# Design review: a minibinder against an Oleispira DUF3806 domain-containing protein

Target sequence: MTVEPLSERMHNNKQHWQQVGSEILQHYGCEESYTGIGRCIDLWKQQADLTERKYKETEVLDGLGFLLGELCILEFGGGWVWITDEHGSTPAICHPGAETVSYIVDSISRRLRDETCAEDEIPTIVAMYERSQFNQLN

Starting binder: GPIFPLFFDLENYPPEIEDLQRQLFNIFQKIYKLEKSGKNDPELMEALKKEYKEVFKEFIEALKEHGYNADYYEAYLKLI

A model of the two together, with the target as the first chain:
């Protein structure tokens, strides 16, 4: 497993998805906040007629995921890292010198497909990231 | 550098581990909501923390049984 800072290209890609995330929030009338992102996920998945969904699952995942991660960094610090292992690569956020990472983008993936209330769960995911800064073993 | 997932939402784990991840998430959420409420209920808080620790031990054992590295989580258990 490797942990790398984002390249310039990856930063540009992140900025693109953050903008898409903001557009998705505006489309569903949700605030740019943790509960607003969760409500947006809930509204998106409640649209039973998939042909009425303006945004695909992958766009919601990346758009809201990168936006959520950026909000976490702005409030609690840390930064983006690129994680690579045997199974692939994915973005994550972490505090400086931390032994743990938060797969903040992937944390949304399950909520797009399951029966949970994302408005209720997203603030808990954020609390886990906030608290991780105090969980250093050294 | 960081070598462990923070919590417990990752896909591609065996169903036993995914179930324990969900249990831990739910208990953490109850603790977090109780803390945020400002309600002074030390008996409930103690019960929730005890339940969290017990499920966390099961999670560590499930990780080891499936060949995952649990070293960080074993050390973290001593803090909670």
């Amino acid at each position: 497993m490797t942990v790398e800072p984002l390249s310039e290209r990856m930063h540009n890609n992140k900025q693109h998805w953050q903008q898409v995330g903001s557009e998705i929030l505006q489309h569903y009338g949700c605030e740019e906040s943790y509960t607003g992102i969760g409500r947006c996920i809930d509204l998106w998945k409640q649209q039973a007629d998939l042909t009425e969904r303006k945004y695909k699952e992958t766009e919601v995942l990346d758009g809201l995921g990168f936006l959520l991660g950026e909000l976490c960094i702005l409030e609690f610090g840390g930064g983006w890292v690129w994680i690579t292992d045997e199974h692939g690569s994915t973005p994550a956020i972490c505090h400086p010198g931390a032994e743990t990472v938060s797969y903040i983008v992937d944390s949304i993936s399950r909520r797009l497909r399951d029966e949970t209330c994302a408005e209720d769960e997203i603030p808990t995911i954020v609390a886990m990231y906030e608290r991780s800064q105090f969980n250093q073993l050294n | 550098g960081p070598i462990f997932p923070l919590f417990f939402d990752l896909e591609n784990y065996p169903p036993e581990i995914e179930d324990l991840q969900r249990q831990l998430f739910n208990i953490f959420q109850k603790i977090y909501k109780l803390e945020k409420s400002g309600k002074n209920d030390p008996e409930l808080m103690e019960a929730l923390k005890k339940e969290y620790k017990e499920v966390f031990k099961e999670f560590i054992e499930a990780l080891k049984e499936h060949g995952y590295n649990a070293d960080y989580y074993e050390a973290y258990l001593k803090l909670i």

The binder had 80 residues; below, M1 and all residues numbered above 80 are the target's. The site combined a loop at E99–Y103, basic R110 and R111, and a helical face running from acidic D120 and E121 past M128 to R131. The binder initially met it with an N-terminal loop and helices 1 and 3.

No binder was made or assayed, so all structures and outcomes are predictions. Each trial modified the best design so far, called the reference.

## Trial 1: F4Q + L6M + F25R + Q29R

Binder F4 and L6 paired with the target backbone at V101, F25 covered I125 and M128, and Q29 hydrogen-bonded to D120 and T124. The predicted verdict was greatly reduced binding, so the starting design stayed. Both arginines paired with E121, but R25 also sat near R110 and R111, where repulsion may have compounded the loss of aromatic packing.

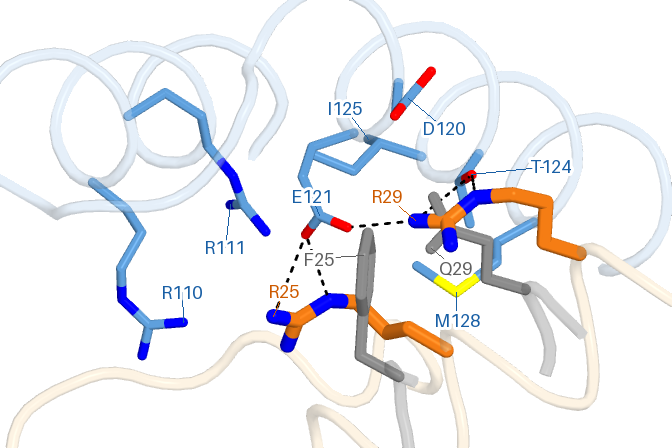
F25R + Q29R near target R110, R111, E121 and M128, with old side chains gray, new ones orange and target residues blue. Each close-up shows one of several predicted models, with close polar atoms joined by dashes; the description keeps to bonds found in a majority of the models.

## Trial 2: I3V + F8N + D9E + A75K

Binder I3 touched M1, F8 had no steady partner, D9 paired with R111, and A75 touched L137. The modelled hold tightened, and this variant became the reference. In a shifted pose, V3 met S132 and F134, N8 met Y103, and E9 kept R111 while its backbone bonded to R110. K75 formed a salt bridge with E99. The added polar contacts plausibly helped, though no substitution was isolated.

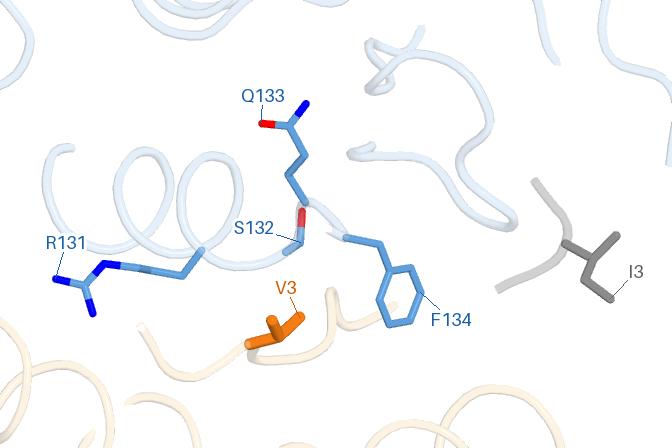
I3V near target S132 and F134, with the old binder laid onto the new pose.

## Trial 3: E9S + R22A + E35N + Y76F

Binder E9, R22 and E35 formed salt bridges with R111, E121 and R131, respectively, and Y76 bonded to the S132 backbone. Against the reference, the variant was predicted to bind far more weakly and was dropped. It could not be placed reliably, perhaps because three charge pairs were removed together.

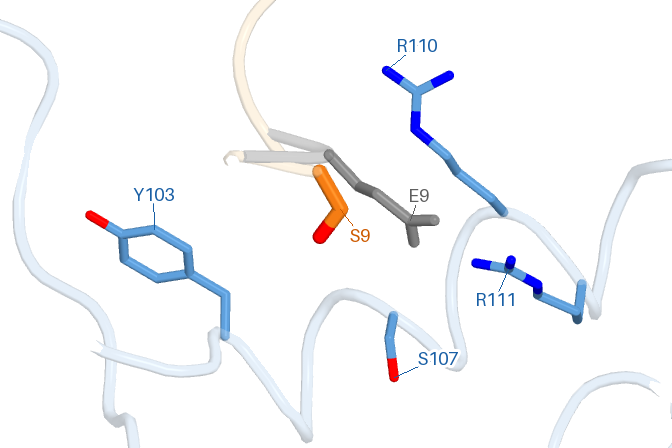
E9S near target R110 and R111, overlaid on the earlier pose.

## Trial 4: F4P + L10K + E11P + N40D

Binder F4 bonded to the R131 backbone, L10 lay against Y103 and D106, E11 grazed R110, and N40 had no steady contact. This form was predicted to grip more tightly and became the reference. The pose shifted: P11 rested on Y103 and D106, the backbones of K10 and V3 bonded to R110 and R131, respectively, and P5 reached M128 and R131. The new prolines may have stiffened the loop in a useful shape.

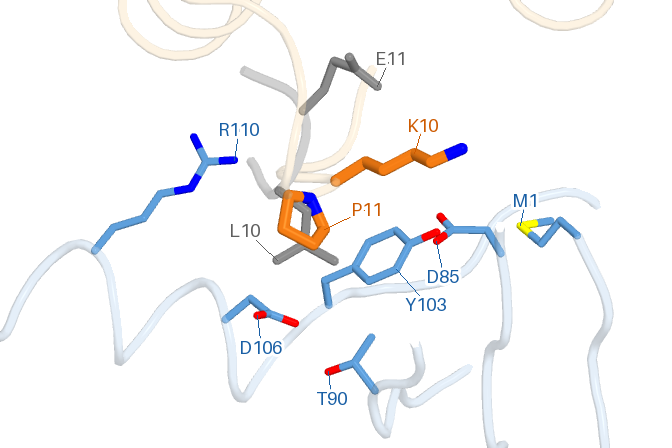
L10K + E11P near target Y103, D106 and R110.

## Trial 5: N8S + E9N + F28H + Y72W

Binder N8 bonded to V101, E9 engaged S107, R110 and R111, F28 covered A127 and M128, and Y72 touched E99 and T100. With these substitutions, predicted binding fell sharply, and none was kept. No dependable pose emerged; losing a charge and making a hydrophobic contact more polar were plausible causes.

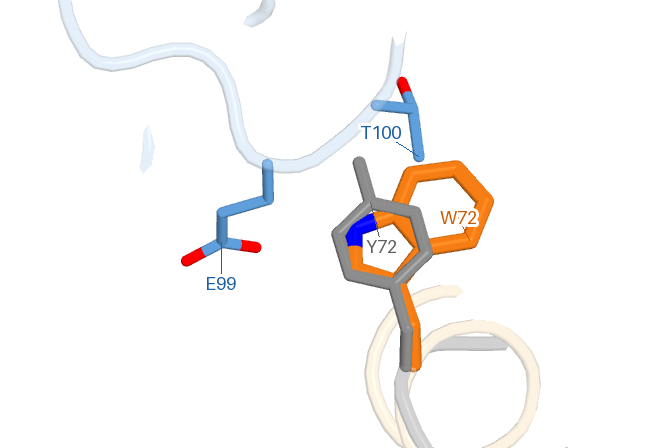
Y72W near target E99 and T100, overlaid on the earlier pose.

## Trial 6: N8Q + Q29E + K33L + Y72F

Binder Q29 and K33 both engaged D120, while N8 and Y72 lay along the target loop. The computed outcome was a decline in binding, so the reference stood. Q8 and F72 preserved their positions' contacts, but both links to D120 vanished and E29 sat near E121, probably a poor match for this acidic patch.

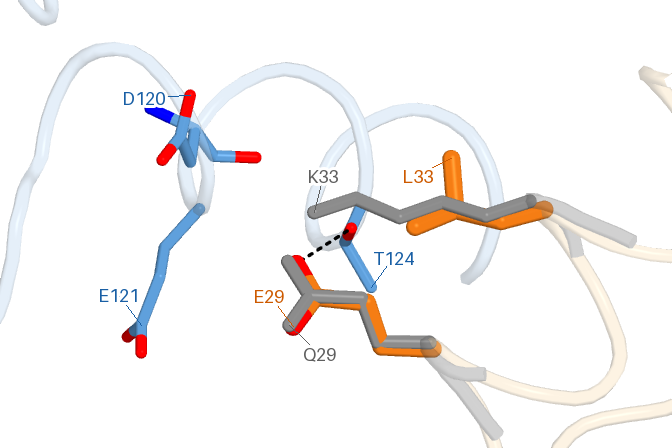
Q29E + K33L near target D120, E121 and T124.

## Trial 7: P11W + Q29V + Y32W + K75N

Binder P11 touched Y103 and D106, Q29 bonded to D120 and T124, Y32 covered A127 and R131, and K75 paired with E99. The predicted verdict was much weaker binding, and the set was discarded. The pose moved, taking W11 to H87 and G88. V29 and N75 lost the polar links, which likely contributed.

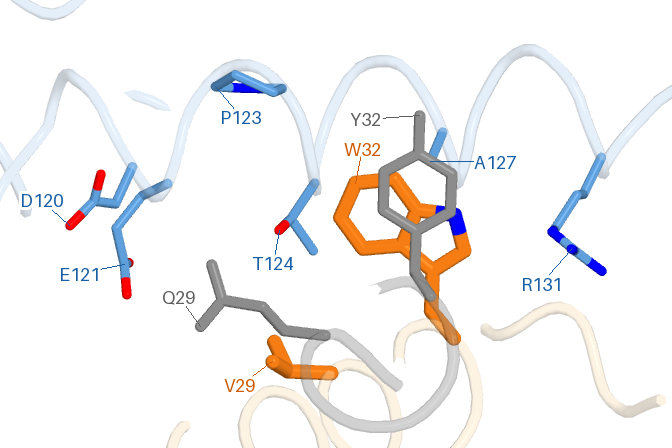
Y32W + Q29V near target D120, T124 and A127.

## Trial 8: F7E + E9L + P11V + F25L

Binder F7 and F25 shared M128, E9 paired with R111, and P11 touched Y103. The modelled hold became far looser, leaving the reference unchanged. In a shifted pose, L9 lacked the salt bridge, V11 had no steady partner, and L25 only skimmed the helix. Lost charge pairing and thinner packing probably both mattered.

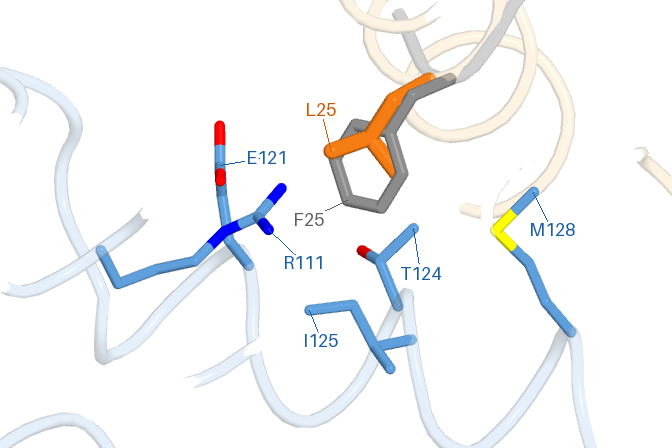
F25L near target T124, I125 and M128.

## Trial 9: V3I + E9D + K10L + P11Y

Binder V3 bonded to R131, E9 engaged S107, R110 and R111, and K10 and P11 touched Y103. Compared with the reference, the variant was expected to bind much more weakly and was set aside. D9 merely rested against R110, and Y11 moved to H87. Negative charge at position 9 apparently did not suffice in this altered loop.

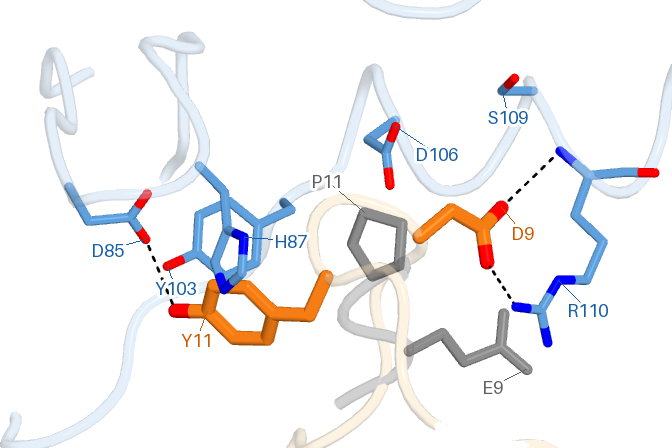
E9D + P11Y near target H87, Y103 and R110, with the old binder laid onto the new pose.

## Trial 10: P4E + E9K + K10M + Q29L

Binder P4 grazed R131, E9 paired with R111, K10 touched Y103, and Q29 bonded to D120 and T124. This form was predicted to grip far less tightly and was dropped. Its placement was uncertain, but lysine facing the target's arginines and leucine's inability to form side-chain hydrogen bonds were likely liabilities.

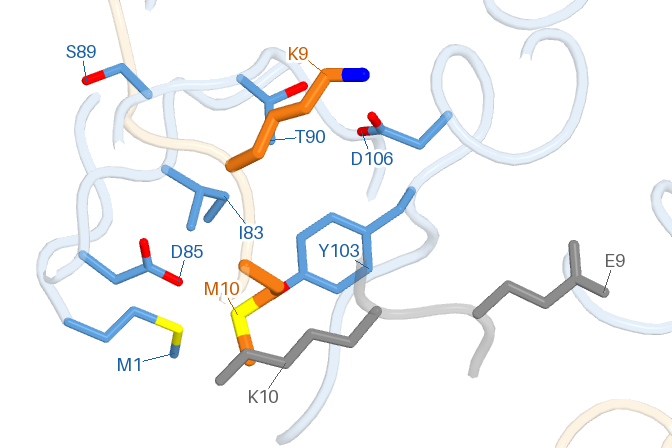
E9K + K10M near target D85, Y103 and D106, overlaid on the earlier pose.

## Trial 11: K10P + R22H + Q29T + K75R

Binder K10 contacted Y103 and R110, R22 paired with D114 and E121, Q29 bonded to D120 and T124, and K75 paired with E99. With these substitutions, computed binding dropped steeply, and the reference remained. R75 kept its salt bridge, but the pose shifted, P10 disengaged, H22 only brushed R110, and T29 lost D120. These losses probably added up.

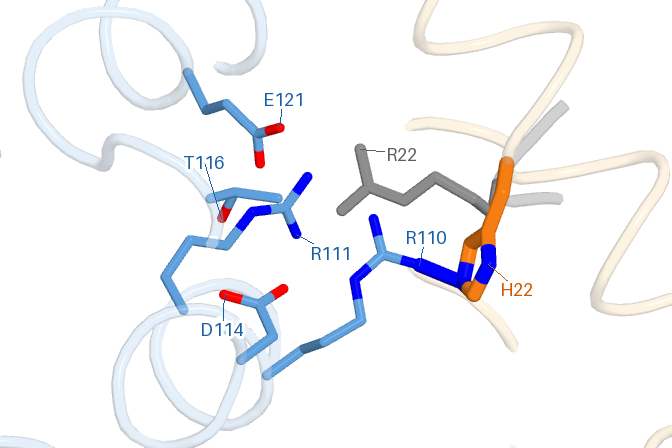
R22H near target R110, D114 and E121.

## Trial 12: K10H + N26D + Y32W + K75A

Binder K10 touched Y103, N26 grazed E121, Y32 covered A127 and R131, and K75 paired with E99. The result was a predicted decline, and nothing was carried forward. H10 preserved the contacts of K10, while W32 covered P123, T124 and A127. Placing D26 beside E121 and losing the E99 salt bridge may explain the cost.

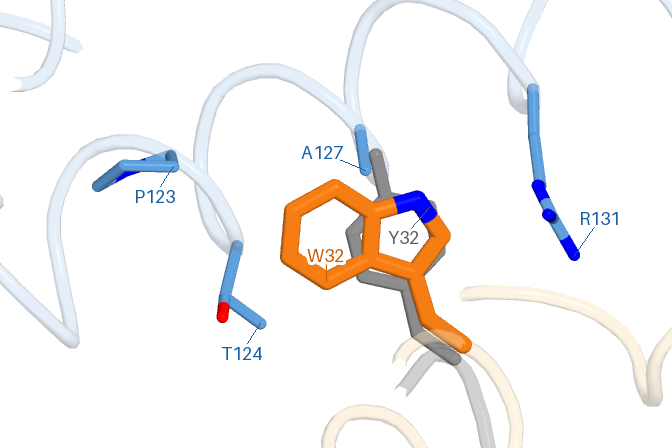
Y32W near target P123, T124, A127 and R131.

## Trial 13: E9N + Q21E + Q29R + E35A

Binder E9 and E35 paired with R111 and R131, while Q21 bonded to R110 and Q29 to D120 and T124. The computed verdict was greatly reduced binding, so the reference stood. In a shifted pose, N9 hydrogen-bonded to R111 and R29 paired with E121, apparently too little to replace two lost salt bridges.

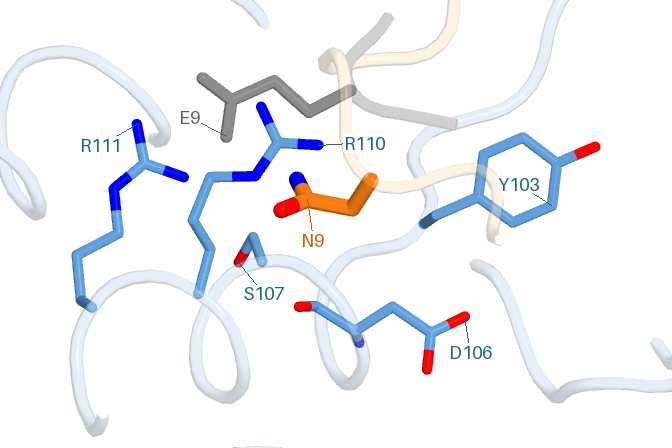
E9N near target S107, R110 and R111, with the old binder laid onto the new pose.

## Trial 14: P2M + F25L + N26D + Y72F

Binder P2 and N26 made glancing contacts, Y72 touched E99 and T100, and F25 nestled among R111, E121, T124, I125 and M128. The predicted hold loosened, and the variant was discarded. L25 retained only M128, and D26 sat near E121, suggesting poorer filling together with charge repulsion.

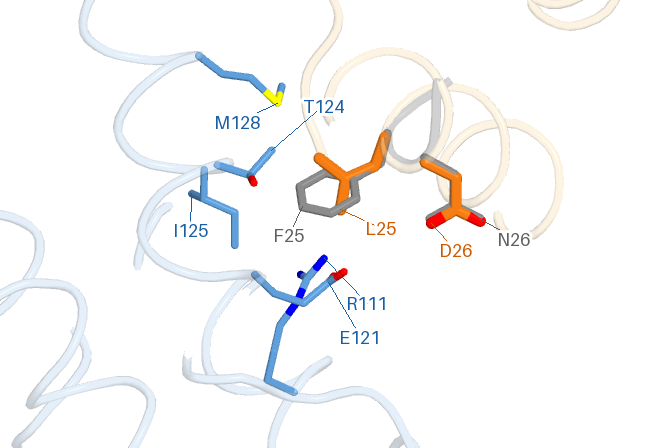
F25L + N26D near target E121, I125 and M128.

## Trial 15: P2K + K10E + Q29N + Y72I

Binder P2 grazed R131, K10 touched Y103, Q29 bonded to D120 and T124, and Y72 covered E99 and T100. The variant was predicted to bind more weakly than the reference, which stayed. E10 preserved the earlier contacts, but K2 approached like-charged R131, N29 missed the D120 backbone, and I72 lost T100. Any of these could have contributed.

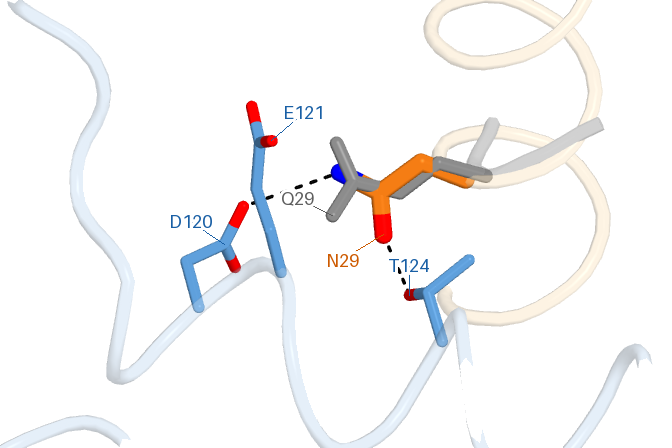
Q29N near target D120, E121 and T124.

## Trial 16: E9K + N12Q + R22F + Y32L

Binder E9 paired with R111 and R22 with D114 and E121; N12 touched H87, and Y32 covered A127. This form was expected to grip far less tightly and was not kept. No reliable pose was found, possibly because charge pairing was disrupted at both positions 9 and 22.

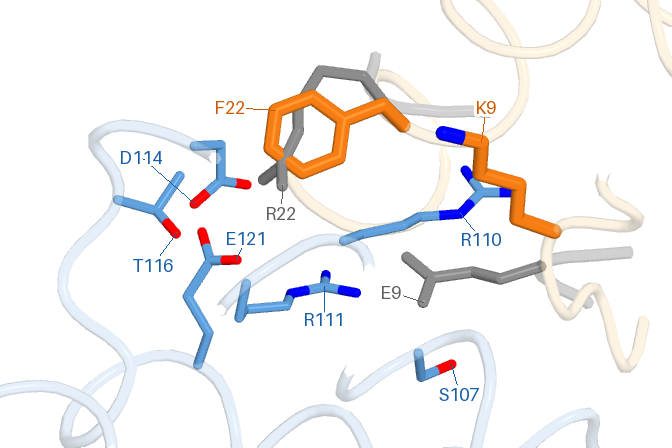
E9K + R22F near target R111, D114 and E121, overlaid on the earlier pose.

## Trial 17: E9R + F28Y + Y32L + Y76F

Binder E9 engaged R110 and R111, F28 and Y32 shared A127 and R131, and Y76 grazed F134. With these substitutions, modelled binding fell greatly, and the reference remained. The pose shifted, with R9 reaching D85 and Y28 retaining only M128. Repulsion from the target's arginines may have redirected the loop.

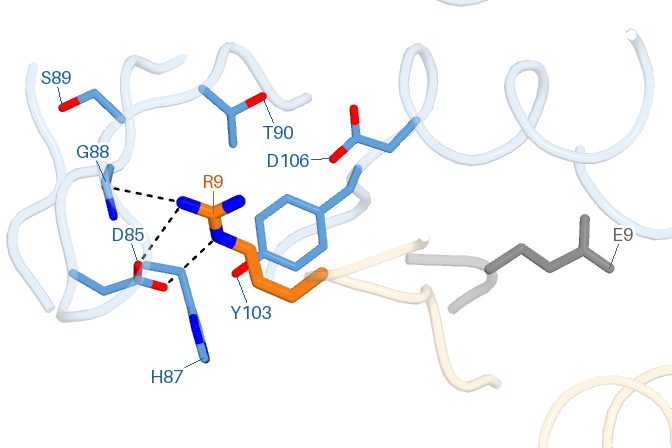
E9R near target D85, H87 and Y103, with the old binder laid onto the new pose.

## Trial 18: P2E + F7M + E9R + K75E

Binder P2 grazed R131, F7 touched M128, and E9 and K75 paired with R111 and E99. The outcome was a large predicted decline, and the set was dropped. In a shifted pose, R9 lay against H87 and the other new residues lacked steady contacts. The two charge reversals were likely contributors.

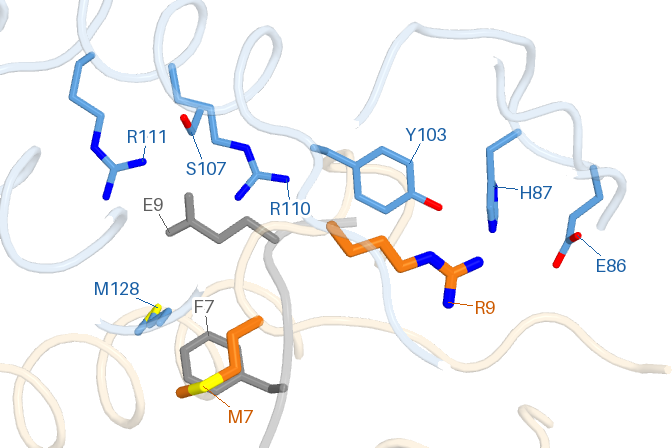
E9R + F7M with target H87, R111 and M128.

## Trial 19: E9K + Q29L + Y76R + L79K

Binder E9 paired with R111, Q29 bonded to D120 and T124, and Y76 and L79 brushed Q136. The predicted verdict was far weaker binding, so the reference stood. The pose was too uncertain to assign contacts, though E9K + Q29L had accompanied the same result in trial 10.

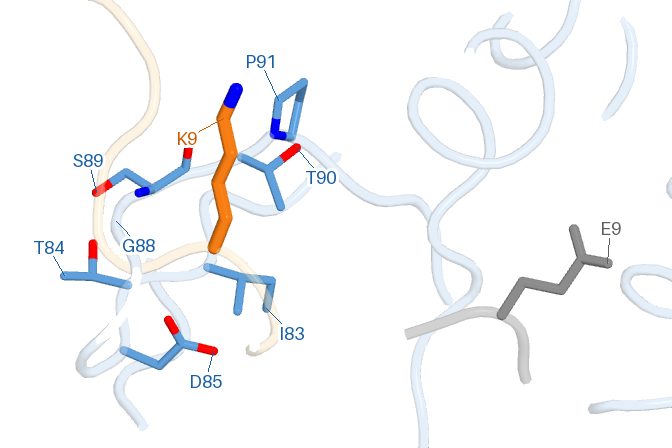
E9K near target D85, G88 and T90, overlaid on the earlier pose.

## What the predictions favor

The best design came from trial 4: GPVPPLFNEKPNYPPEIEDLQRQLFNIFQKIYKLEKSGKDDPELMEALKKEYKEVFKEFIEALKEHGYNADYYEKYLKLI

It carried I3V + F4P + F8N + D9E + L10K + E11P + N40D + A75K, had a confidently modelled interface, and was predicted to bind far better than the start.

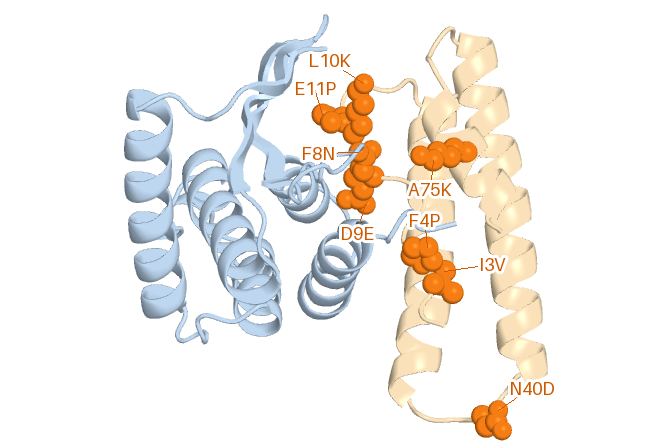
The final complex, with the target pale blue, the binder pale orange and side chains differing from the start as orange spheres.

Substitutions always came in groups, so preferences at single positions are inferences. In the binder's loop, the predictions favor glutamate at 9, facing S107, R110 and R111; every variant that replaced it fared far worse. They also favor N8 and P11 against Y103, and P5 and F7 against M128. Position 10 kept its contacts as lysine, histidine or glutamate, but lost them as proline.

On helix 1, they favor aromatic F25, F28 and Y32 over the target's T124–R131 face, and glutamine at 29, with the reach and hydrogen-bonding groups to engage D120 and T124. On helix 3, an aromatic ring at 72 suits E99 and T100. Complementary charges complete the interface: binder R22 with D114 and E121, K33 with D120, E35 with R131, and K75 with E99.

The predictions argue against positive charge at 9, leucine or arginine at 25, bulky aromatics at 11, and acids at 26 or 29 beside the target's E121.